# A nanobody at the acidic face of an SCP2 domain

A glutamate projecting from a helix was the landmark of this site, where two loops of a nanobody (VHH) converged. It belonged to an SCP2 domain-containing protein from Actinomycetes.

Target sequence: MAKFGTVEVYEEMGKVLNDDDEWINKRGTKISYSMVFDYGEPVDKAFYTRFESGRVTDVHELDSRGEIEADFVIAGSADVWRGVLTNTIDPTVALTRGQLKVKGKMATLLKNMNAFKYVIEKMSQIPLD

Starting nanobody: QVQLVESGGGLVQAGGSLRLSCAASGIIFSGSTMAWYRQDPGKQRALVARISRYDFIFYDDSVKGRFTISRDNAKNTVHLQMNSLKPEDTAVYYCNARPSSTGEAYWGQGTQVTVSS

Modelled complex:
């Protein structure tokens, strides 16, 4: 169980992925990036994650949404994020339509989209409060 | 009411060790990210180490290999084992708690660590 719009969502993500043999041993092995998930109103918070060869090694809420140092910053409204996390909005469509905005190397993000969609699918199985 | 009470600070010679402890009450400790910050005079508090509720751990580069953060959810305590201390580790050290469900930051009163050469 994780409360939407809190760091709990990403703490649960880290636990689920780090215990997932398919992710750790196959699908996630080339994912070594820091990623920030930036939520608009009414959440108005950003959550930092660090992947090292798929393993989630750091998860925390950022103190400020100012200048963010990460390989990717993905920003969207709270409604868009809820749609993505519940599988009611396809994350690729959300990027194409500008509902999610990315700071970072887009080519690298797109190259790894199947891995990130796998992560989103696993996150959608976390009960949201 | 949230309370964070640090202990274990003091004066130690370079190369020595200290163990800081922080006892927490008034929060759901097992659902919180715990951290140690340091503050030098005239500067903002700087993160030293952080431990999430699932033991995701971060260390500032200046303390990696010398400091170890740990938590005991049964006793509602977080610890910082400080080994191989250097004079530049001299600072006031603060316990910080952030419940994952709210993100609200709570702070202790701080404990002085002084490392003499």
């Amino acid at each position: 169980m994780a409360k939407f719009g809190t760091v709990e969502v990403y703490e649960e993500m880290g636990k689920v992925l780090n215990d997932d043999d398919e992710w750790i041993n196959k699908r996630g092995t080339k994912i070594s990036y820091s990623m920030v998930f930036d939520y608009g109103e009414p959440v108005d918070k950003a959550f930092y994650t660090r992947f090292e060869s798929g393993r989630v090694t750091d998860v925390h809420e950022l103190d400020s949404r100012g200048e963010i140092e990460a390989d990717f910053v993905i920003a969207g409204s709270a409604d868009v994020w809820r749609g993505v996390l519940t599988n009611t909005i396809d994350p690729t469509v959300a990027l194409t339509r500008g509902q999610l905005k990315v700071k970072g190397k887009m080519a690298t993000l797109l190259k790894n989209m199947n891995a990130f969609k796998y992560v989103i699918e696993k996150m959608s199985q976390i009960p949201l409060d | 009411q949230v309370q964070l009470v640090e202990s274990g600070g003091g004066l130690v010679q370079a190369g020595g060790s200290l163990r800081l402890s922080c006892a927490a009450s008034g929060i759901i400790f097992s659902g919180s990210t715990m951290a140690w910050y340091r503050q030098d005079p005239g500067k903002q508090r700087a993160l030293v180490a952080r431990i999430s509720r699932y033991d995701f751990i971060f260390y500032d580069d200046s303390v990696k290999g010398r400091f170890t953060i740990s938590r005991d959810n049964a006793k509602n305590t977080v610890h910082l084992q400080m080994n191989s201390l250097k004079p530049e580790d001299t600072a006031v050290y603060y316990c910080n708690a952030r419940p994952s469900s709210t993100g609200e930051a709570y702070w202790g009163q701080g404990t002085q660590v002084t490392v003499s050469s």

All structures and binding effects described here were computed, and none was measured. Residues are numbered sequentially along each chain, without an antibody numbering scheme.

That glutamate, target E11, shared its helix with E8 and E12, beside a strand running from V56 to E61. The binder's CDR2 met the helix with R53 and Y54 and the strand with R50, while F56 lay between them. In CDR3, S100 reached target E11, R98 reached target E61 and D63, and T102 reached target K45. Each variant was built on the running best, initially this starting design.

## The acidic helix and its neighboring strand

R53Y+F56Q+F58N underperformed the starting design by a wide margin in silico. Binder R53 had formed salt bridges with target E11 and E12, F56 had rested against target E11, G14, V56, T57 and V59, and F58 had only grazed target D58. The variant could not be placed reliably, so its contacts were unknown. Removing a positive charge and making a nonpolar contact polar could both have hurt.

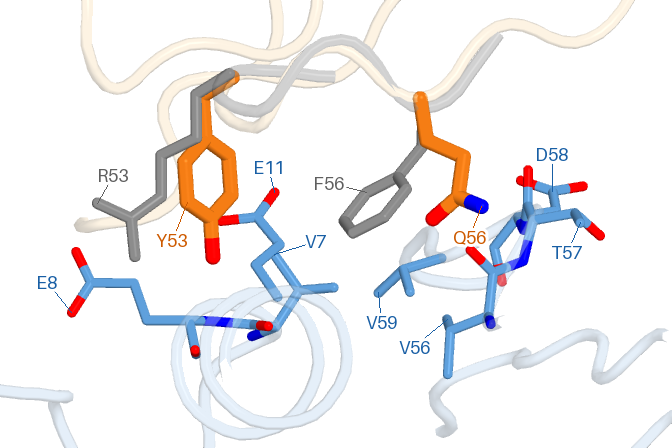
F56Q and R53Y overlaid on the earlier pose near target E11 and V56 to V59, with old side chains gray, new ones orange and target residues blue. Only one of the repeated predictions is pictured each time, with dashes for its possible hydrogen bonds; the text goes by what most predictions agree on, which may be fewer bonds.

R53K+S100H+T102R brought a large predicted loss. Binder S100 had hydrogen-bonded to target E11, and the backbone of T102 to target K45. Lysine kept the charge at 53 and arginine added another at 102, yet no dependable binding mode emerged. Positive charge alone was apparently insufficient, even against an acidic surface.

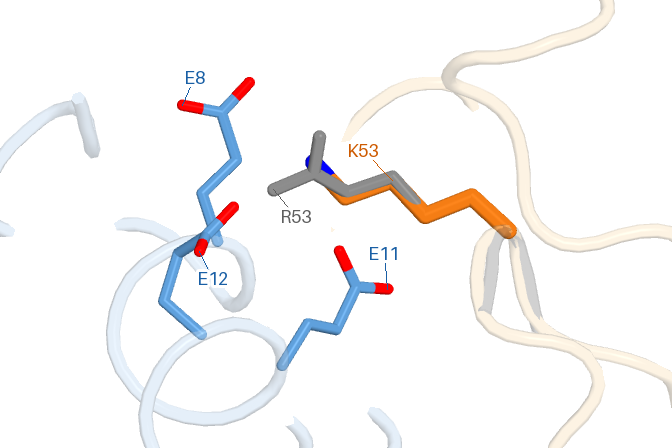
R53K superimposed on the earlier pose beside target E8, E11 and E12.

With R50S+R53N+S101Y, predicted affinity decreased sharply. Binder R50 had made a salt bridge with target D58 while lying against, and hydrogen-bonding to, target H60. S101 had made little contact. The new complex was uncertain, but short, neutral side chains at 50 and 53 could not have preserved the ion pairs with strand and helix.

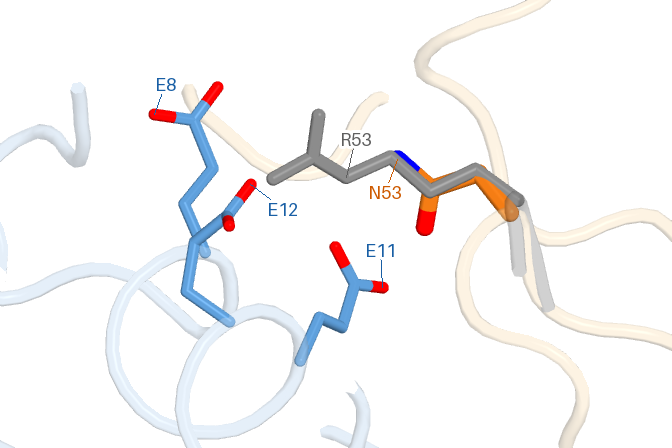
R53N laid onto the earlier pose, with target E8, E11 and E12.

R50L+S100R came out far behind in the prediction, without a trustworthy pose. Leucine could supply neither the salt bridge to target D58 nor a side-chain hydrogen bond to H60. Arginine at binder position 100 suited the helix in charge, but may have been too long for the space serine had occupied.

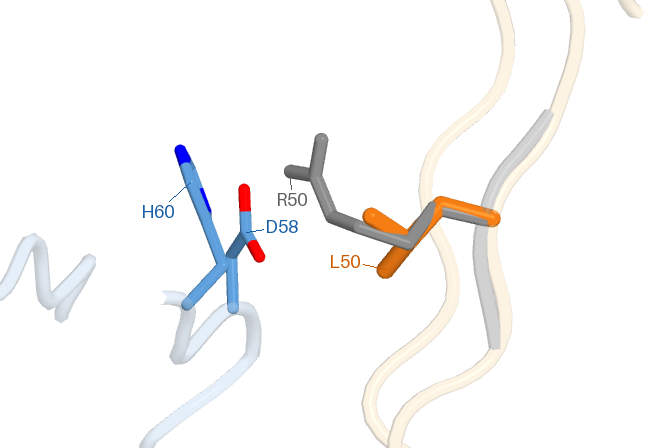
R50L on the earlier pose, next to target D58 and H60.

S100Y+T102S+G103S was expected to be a much weaker binder, although CDR2 was untouched. Tyrosine may have crowded the spot where binder S100 met target E11. Replacing G103, which had only skimmed target K45 and E61, might also have restricted the loop's backbone. With the variant's placement unresolved, neither idea could be checked.

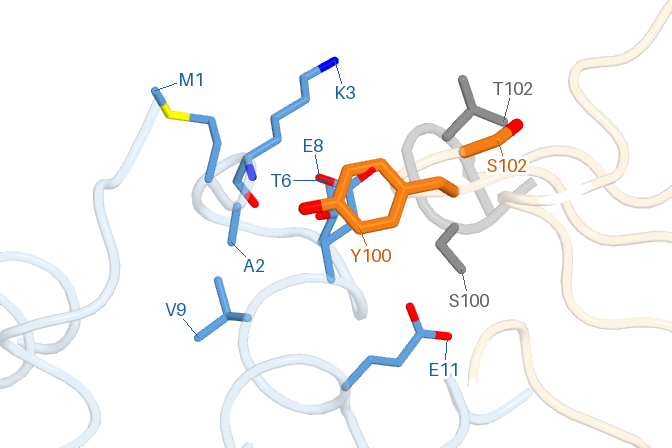
S100Y and T102S overlaid on the earlier pose near target K3, T6, E8 and E11.

## Around the strand at target D58

R50D+F56W+F58N underperformed heavily in silico and had no clear bound arrangement. Aspartate put a negative charge where binder R50 had paired with target D58, making repulsion a plausible cause. Tryptophan also demanded more room than F56 had used between helix and strand. The starting design remained the running best.

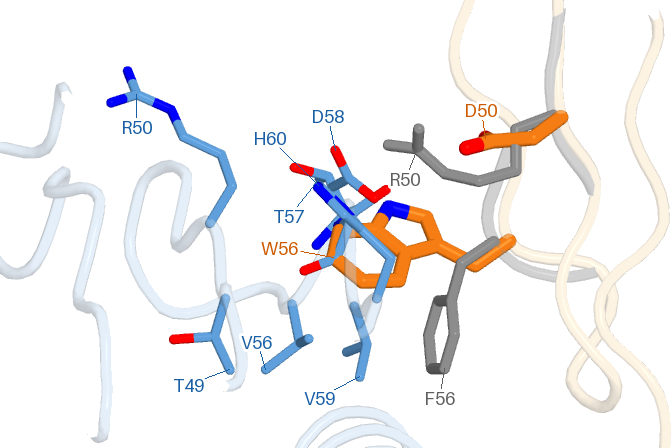
F56W and R50D superimposed on the earlier pose along target V56 to H60.

F58K+A105N came out ahead in the prediction. Binder K58 only brushed target D58, as phenylalanine had, and N105 just reached target D63, where alanine had made no lasting contact. Meanwhile, the unedited binder R98 settled against target E61 and gained a hydrogen bond to its backbone. Lysine's attraction to a nearby carboxylate or a subtle shift in CDR3 may have helped, though such light contacts did not fully explain the result. Both edits were carried forward.

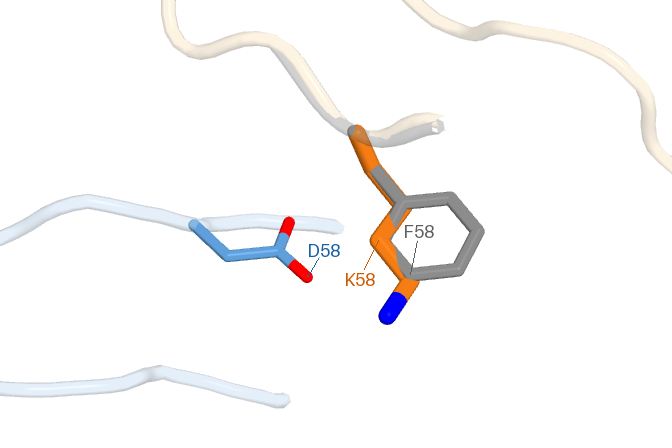
F58K beside target D58.

For R50Q+R53H+F56A, the predicted loss against the new running best was large, and no reliable pose was found. Glutamine and a mostly neutral histidine were unlikely substitutes for the arginines that had paired with target D58, E11 and E12. Alanine also lacked most of the surface that binder F56 had laid against target G14, V56, T57 and V59.

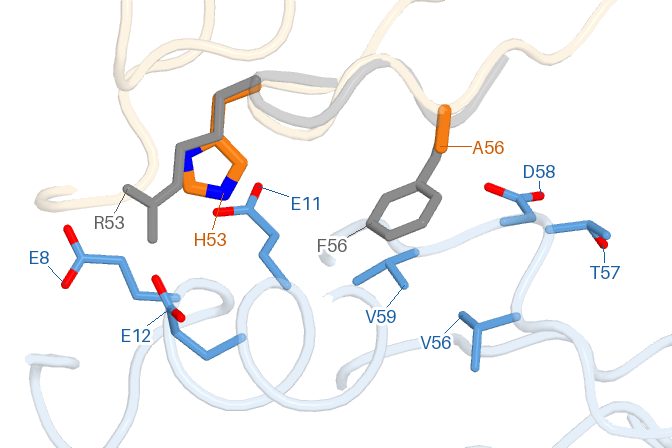
F56A and R53H laid onto the earlier pose near target E11, E12 and V56 to V59.

## Target E8 and the seam between helix and strand

Y54L+S100T+S101R outperformed the running best in silico. Binder L54 kept tyrosine's contacts with target E11, E12 and K15, but gave up its hydrogen bond to E12. Where S100 had hydrogen-bonded to target E11, T100 bonded to E8 and nestled against V7 and E8, plausibly helped by its extra methyl group.

Binder S101 had by then been making a backbone hydrogen bond to target K3. R101 instead lay along target K3 and E8 and formed salt bridges with E8 and D129, suggesting that its charge sat where acidic partners could use it. No single edit could take the credit, and all three entered the running best.

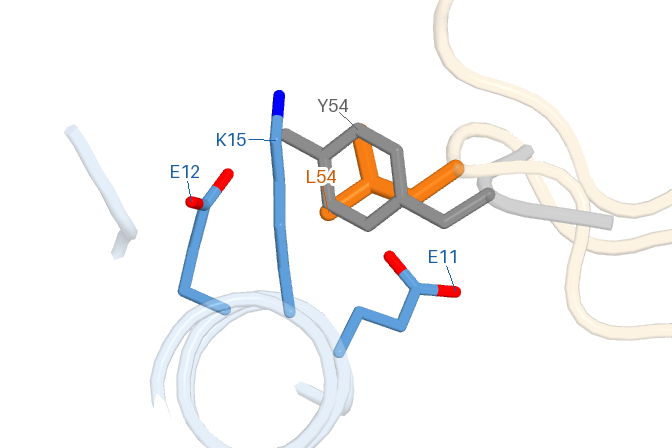
Y54L against target E11, E12 and K15.

Predicted affinity increased with I28T+G31K+F56L. Binder F56 had most recently touched target E11, G14, V56 and V59, whereas L56 lay along the strand, against V56, T57, D58 and V59. A smaller, branched hydrophobe may have fitted that surface better. Neither CDR1 position held a steady target contact before or after, although K31 could have added long-range attraction. Binder R98 lost a hydrogen bond to the backbone of target L62, acquired in the preceding variant. All three edits were kept.

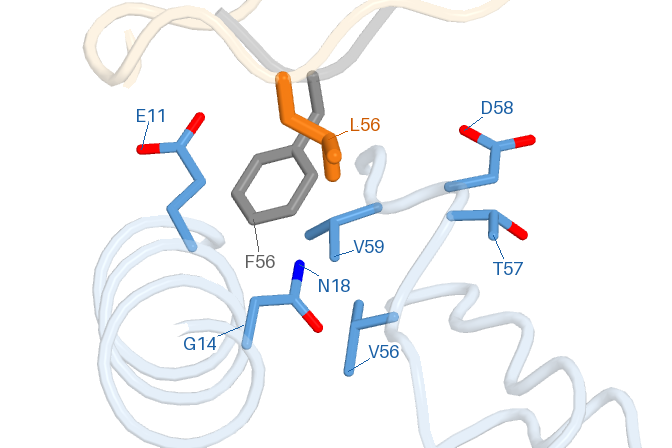
F56L among target E11, G14, N18 and V56 to V59.

## The charged contacts of CDR3 and CDR2

R98K+T100S+N105S fell far behind the running best in the prediction. Binder R98 had formed salt bridges with target E61 and D63, N105 had come to hydrogen-bond with D63, and T100 had leaned on target V7 and E8. Each edit was conservative, yet the variant had no convincing pose. Because each also trimmed a side chain, reach and shape probably mattered along with chemical class.

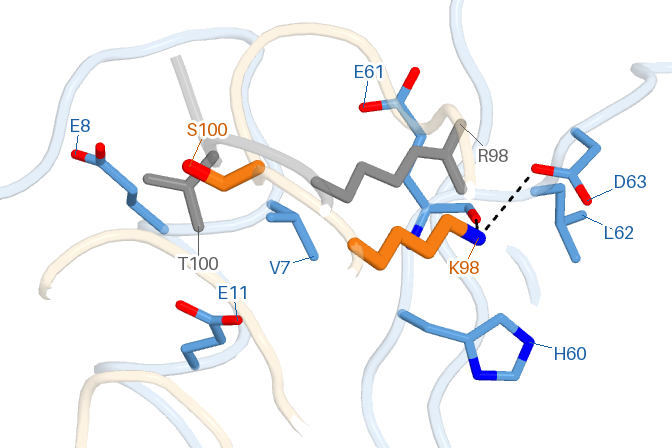
R98K and T100S with target V7, E8, E61 and D63.

R53I+L54G+L56M was expected to be a far weaker binder. Isoleucine could not replace the salt bridges from binder R53 to target E11 and E12, and glycine removed the side chain that had covered target E11, E12 and K15. Methionine kept position 56 nonpolar, but the complex was too uncertain to judge its fit.

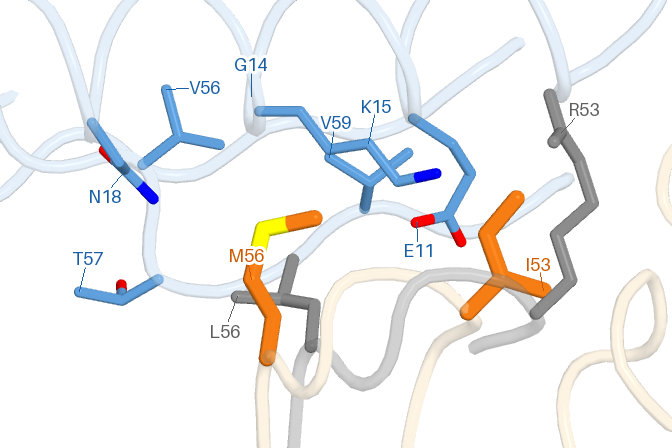
L56M and R53I near target E11, K15, V56 and V59.

A large predicted loss followed I57H+R101K+N105G. Binder I57 had made only glancing contact with target T57. Lysine retained the charge of R101 but lacked its broad guanidinium group, which may have been needed to engage target E8 and D129 together. Glycine removed the amide at 105 that had faced target D63. The new contacts could not be established.

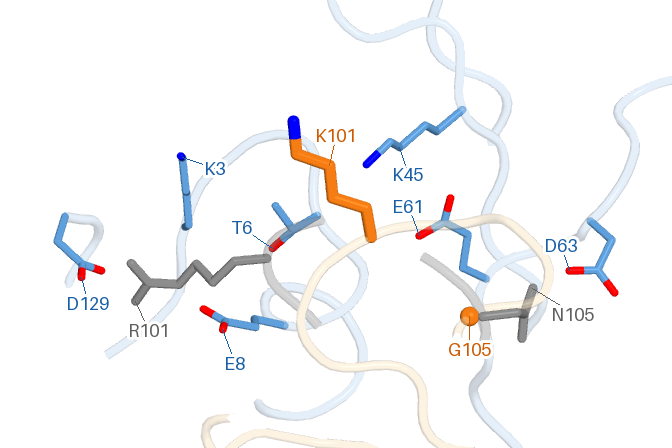
R101K and N105G overlaid on the earlier pose near target K3, E8, D63 and D129.

R53H+L56H+K58Y greatly underperformed in silico, leaving its placement in doubt. It withdrew positive charge from beside target E11, E12 and D58, and introduced a polar ring where binder L56 had met target V56 and V59. Every variant that replaced binder R53 had fared poorly, which suggested a need for arginine, although that position was never edited alone.

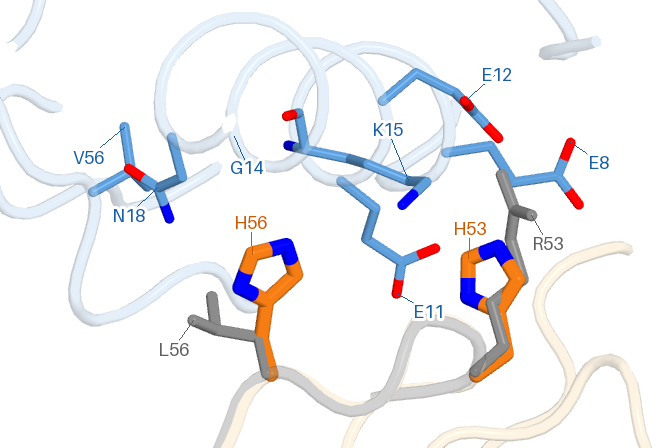
L56H and R53H on the earlier pose, with target E8, E11, E12 and V56.

With T100S+R101S, predicted affinity decreased steeply. Restoring the original serines left binder S100 touching target E8 but no longer V7, with its hydrogen bond back on E11. S101 scarcely reached target K3, T6 and E8, and the salt bridges to E8 and D129 disappeared. Since L54 stayed in place, this comparison isolated the value of T100 and R101 as a pair, without separating their shares.

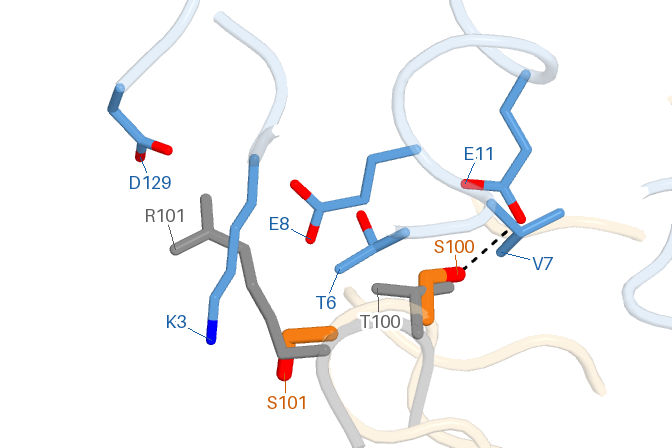
T100S and R101S beside target K3, V7, E8, E11 and D129.

R50S+L56R+T102I came out far behind in the prediction and yielded no dependable complex. Serine was presumably too short to take over binder R50's contacts with target D58 and H60, while arginine at 56 brought bulk and charge toward the target's valines. Binder T102 had bonded to target K45 through its backbone, so the contacts said little about isoleucine's effect.

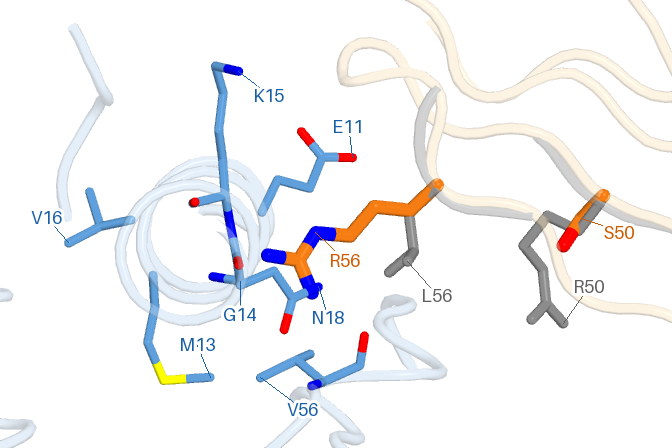
L56R and R50S superimposed on the earlier pose near target E11, G14, K15, N18 and V56.

## The whole interface

The overall best design carried I28T+G31K+Y54L+F56L+F58K+S100T+S101R+A105N. It was expected to be a much stronger binder than the start, and its interface was modelled with confidence.

Final nanobody: QVQLVESGGGLVQAGGSLRLSCAASGITFSKSTMAWYRQDPGKQRALVARISRLDLIKYDDSVKGRFTISRDNAKNTVHLQMNSLKPEDTAVYYCNARPTRTGENYWGQGTQVTVSS

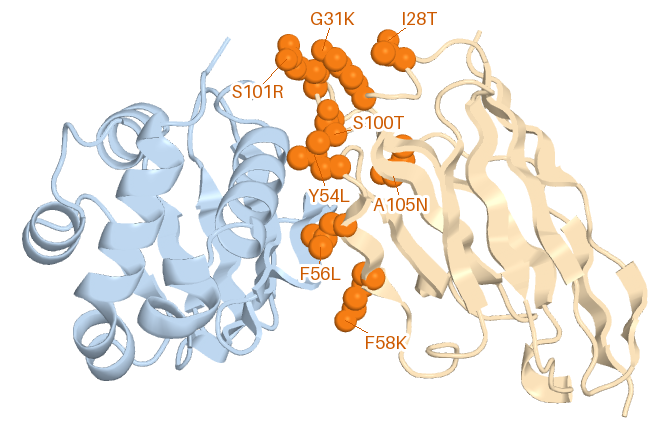
The final complex, with the target pale blue, the binder pale orange and side chains that differ from the start as orange spheres.

The predictions favored arginines placed directly against the target's acids: binder R50 at D58, R53 at E11 and E12, R98 at E61 and D63, and R101 at E8 and D129. Between these, they favored a design with leucine at 54 on the helix, leucine at 56 on the strand, lysine at 58 beside target D58, and a compact threonine at 100 against target V7 and E8. Hydrogen bonds from binder T33, T102 and N105 to target E11, K45 and D63, respectively, completed the interface.

They disfavored variants that replaced those arginines, even with lysine, put a bulky residue at 100, or made position 56 polar, charged or tiny. Because edits always came in groups, these preferences remained inferences, with the most direct support for keeping T100 and R101 together.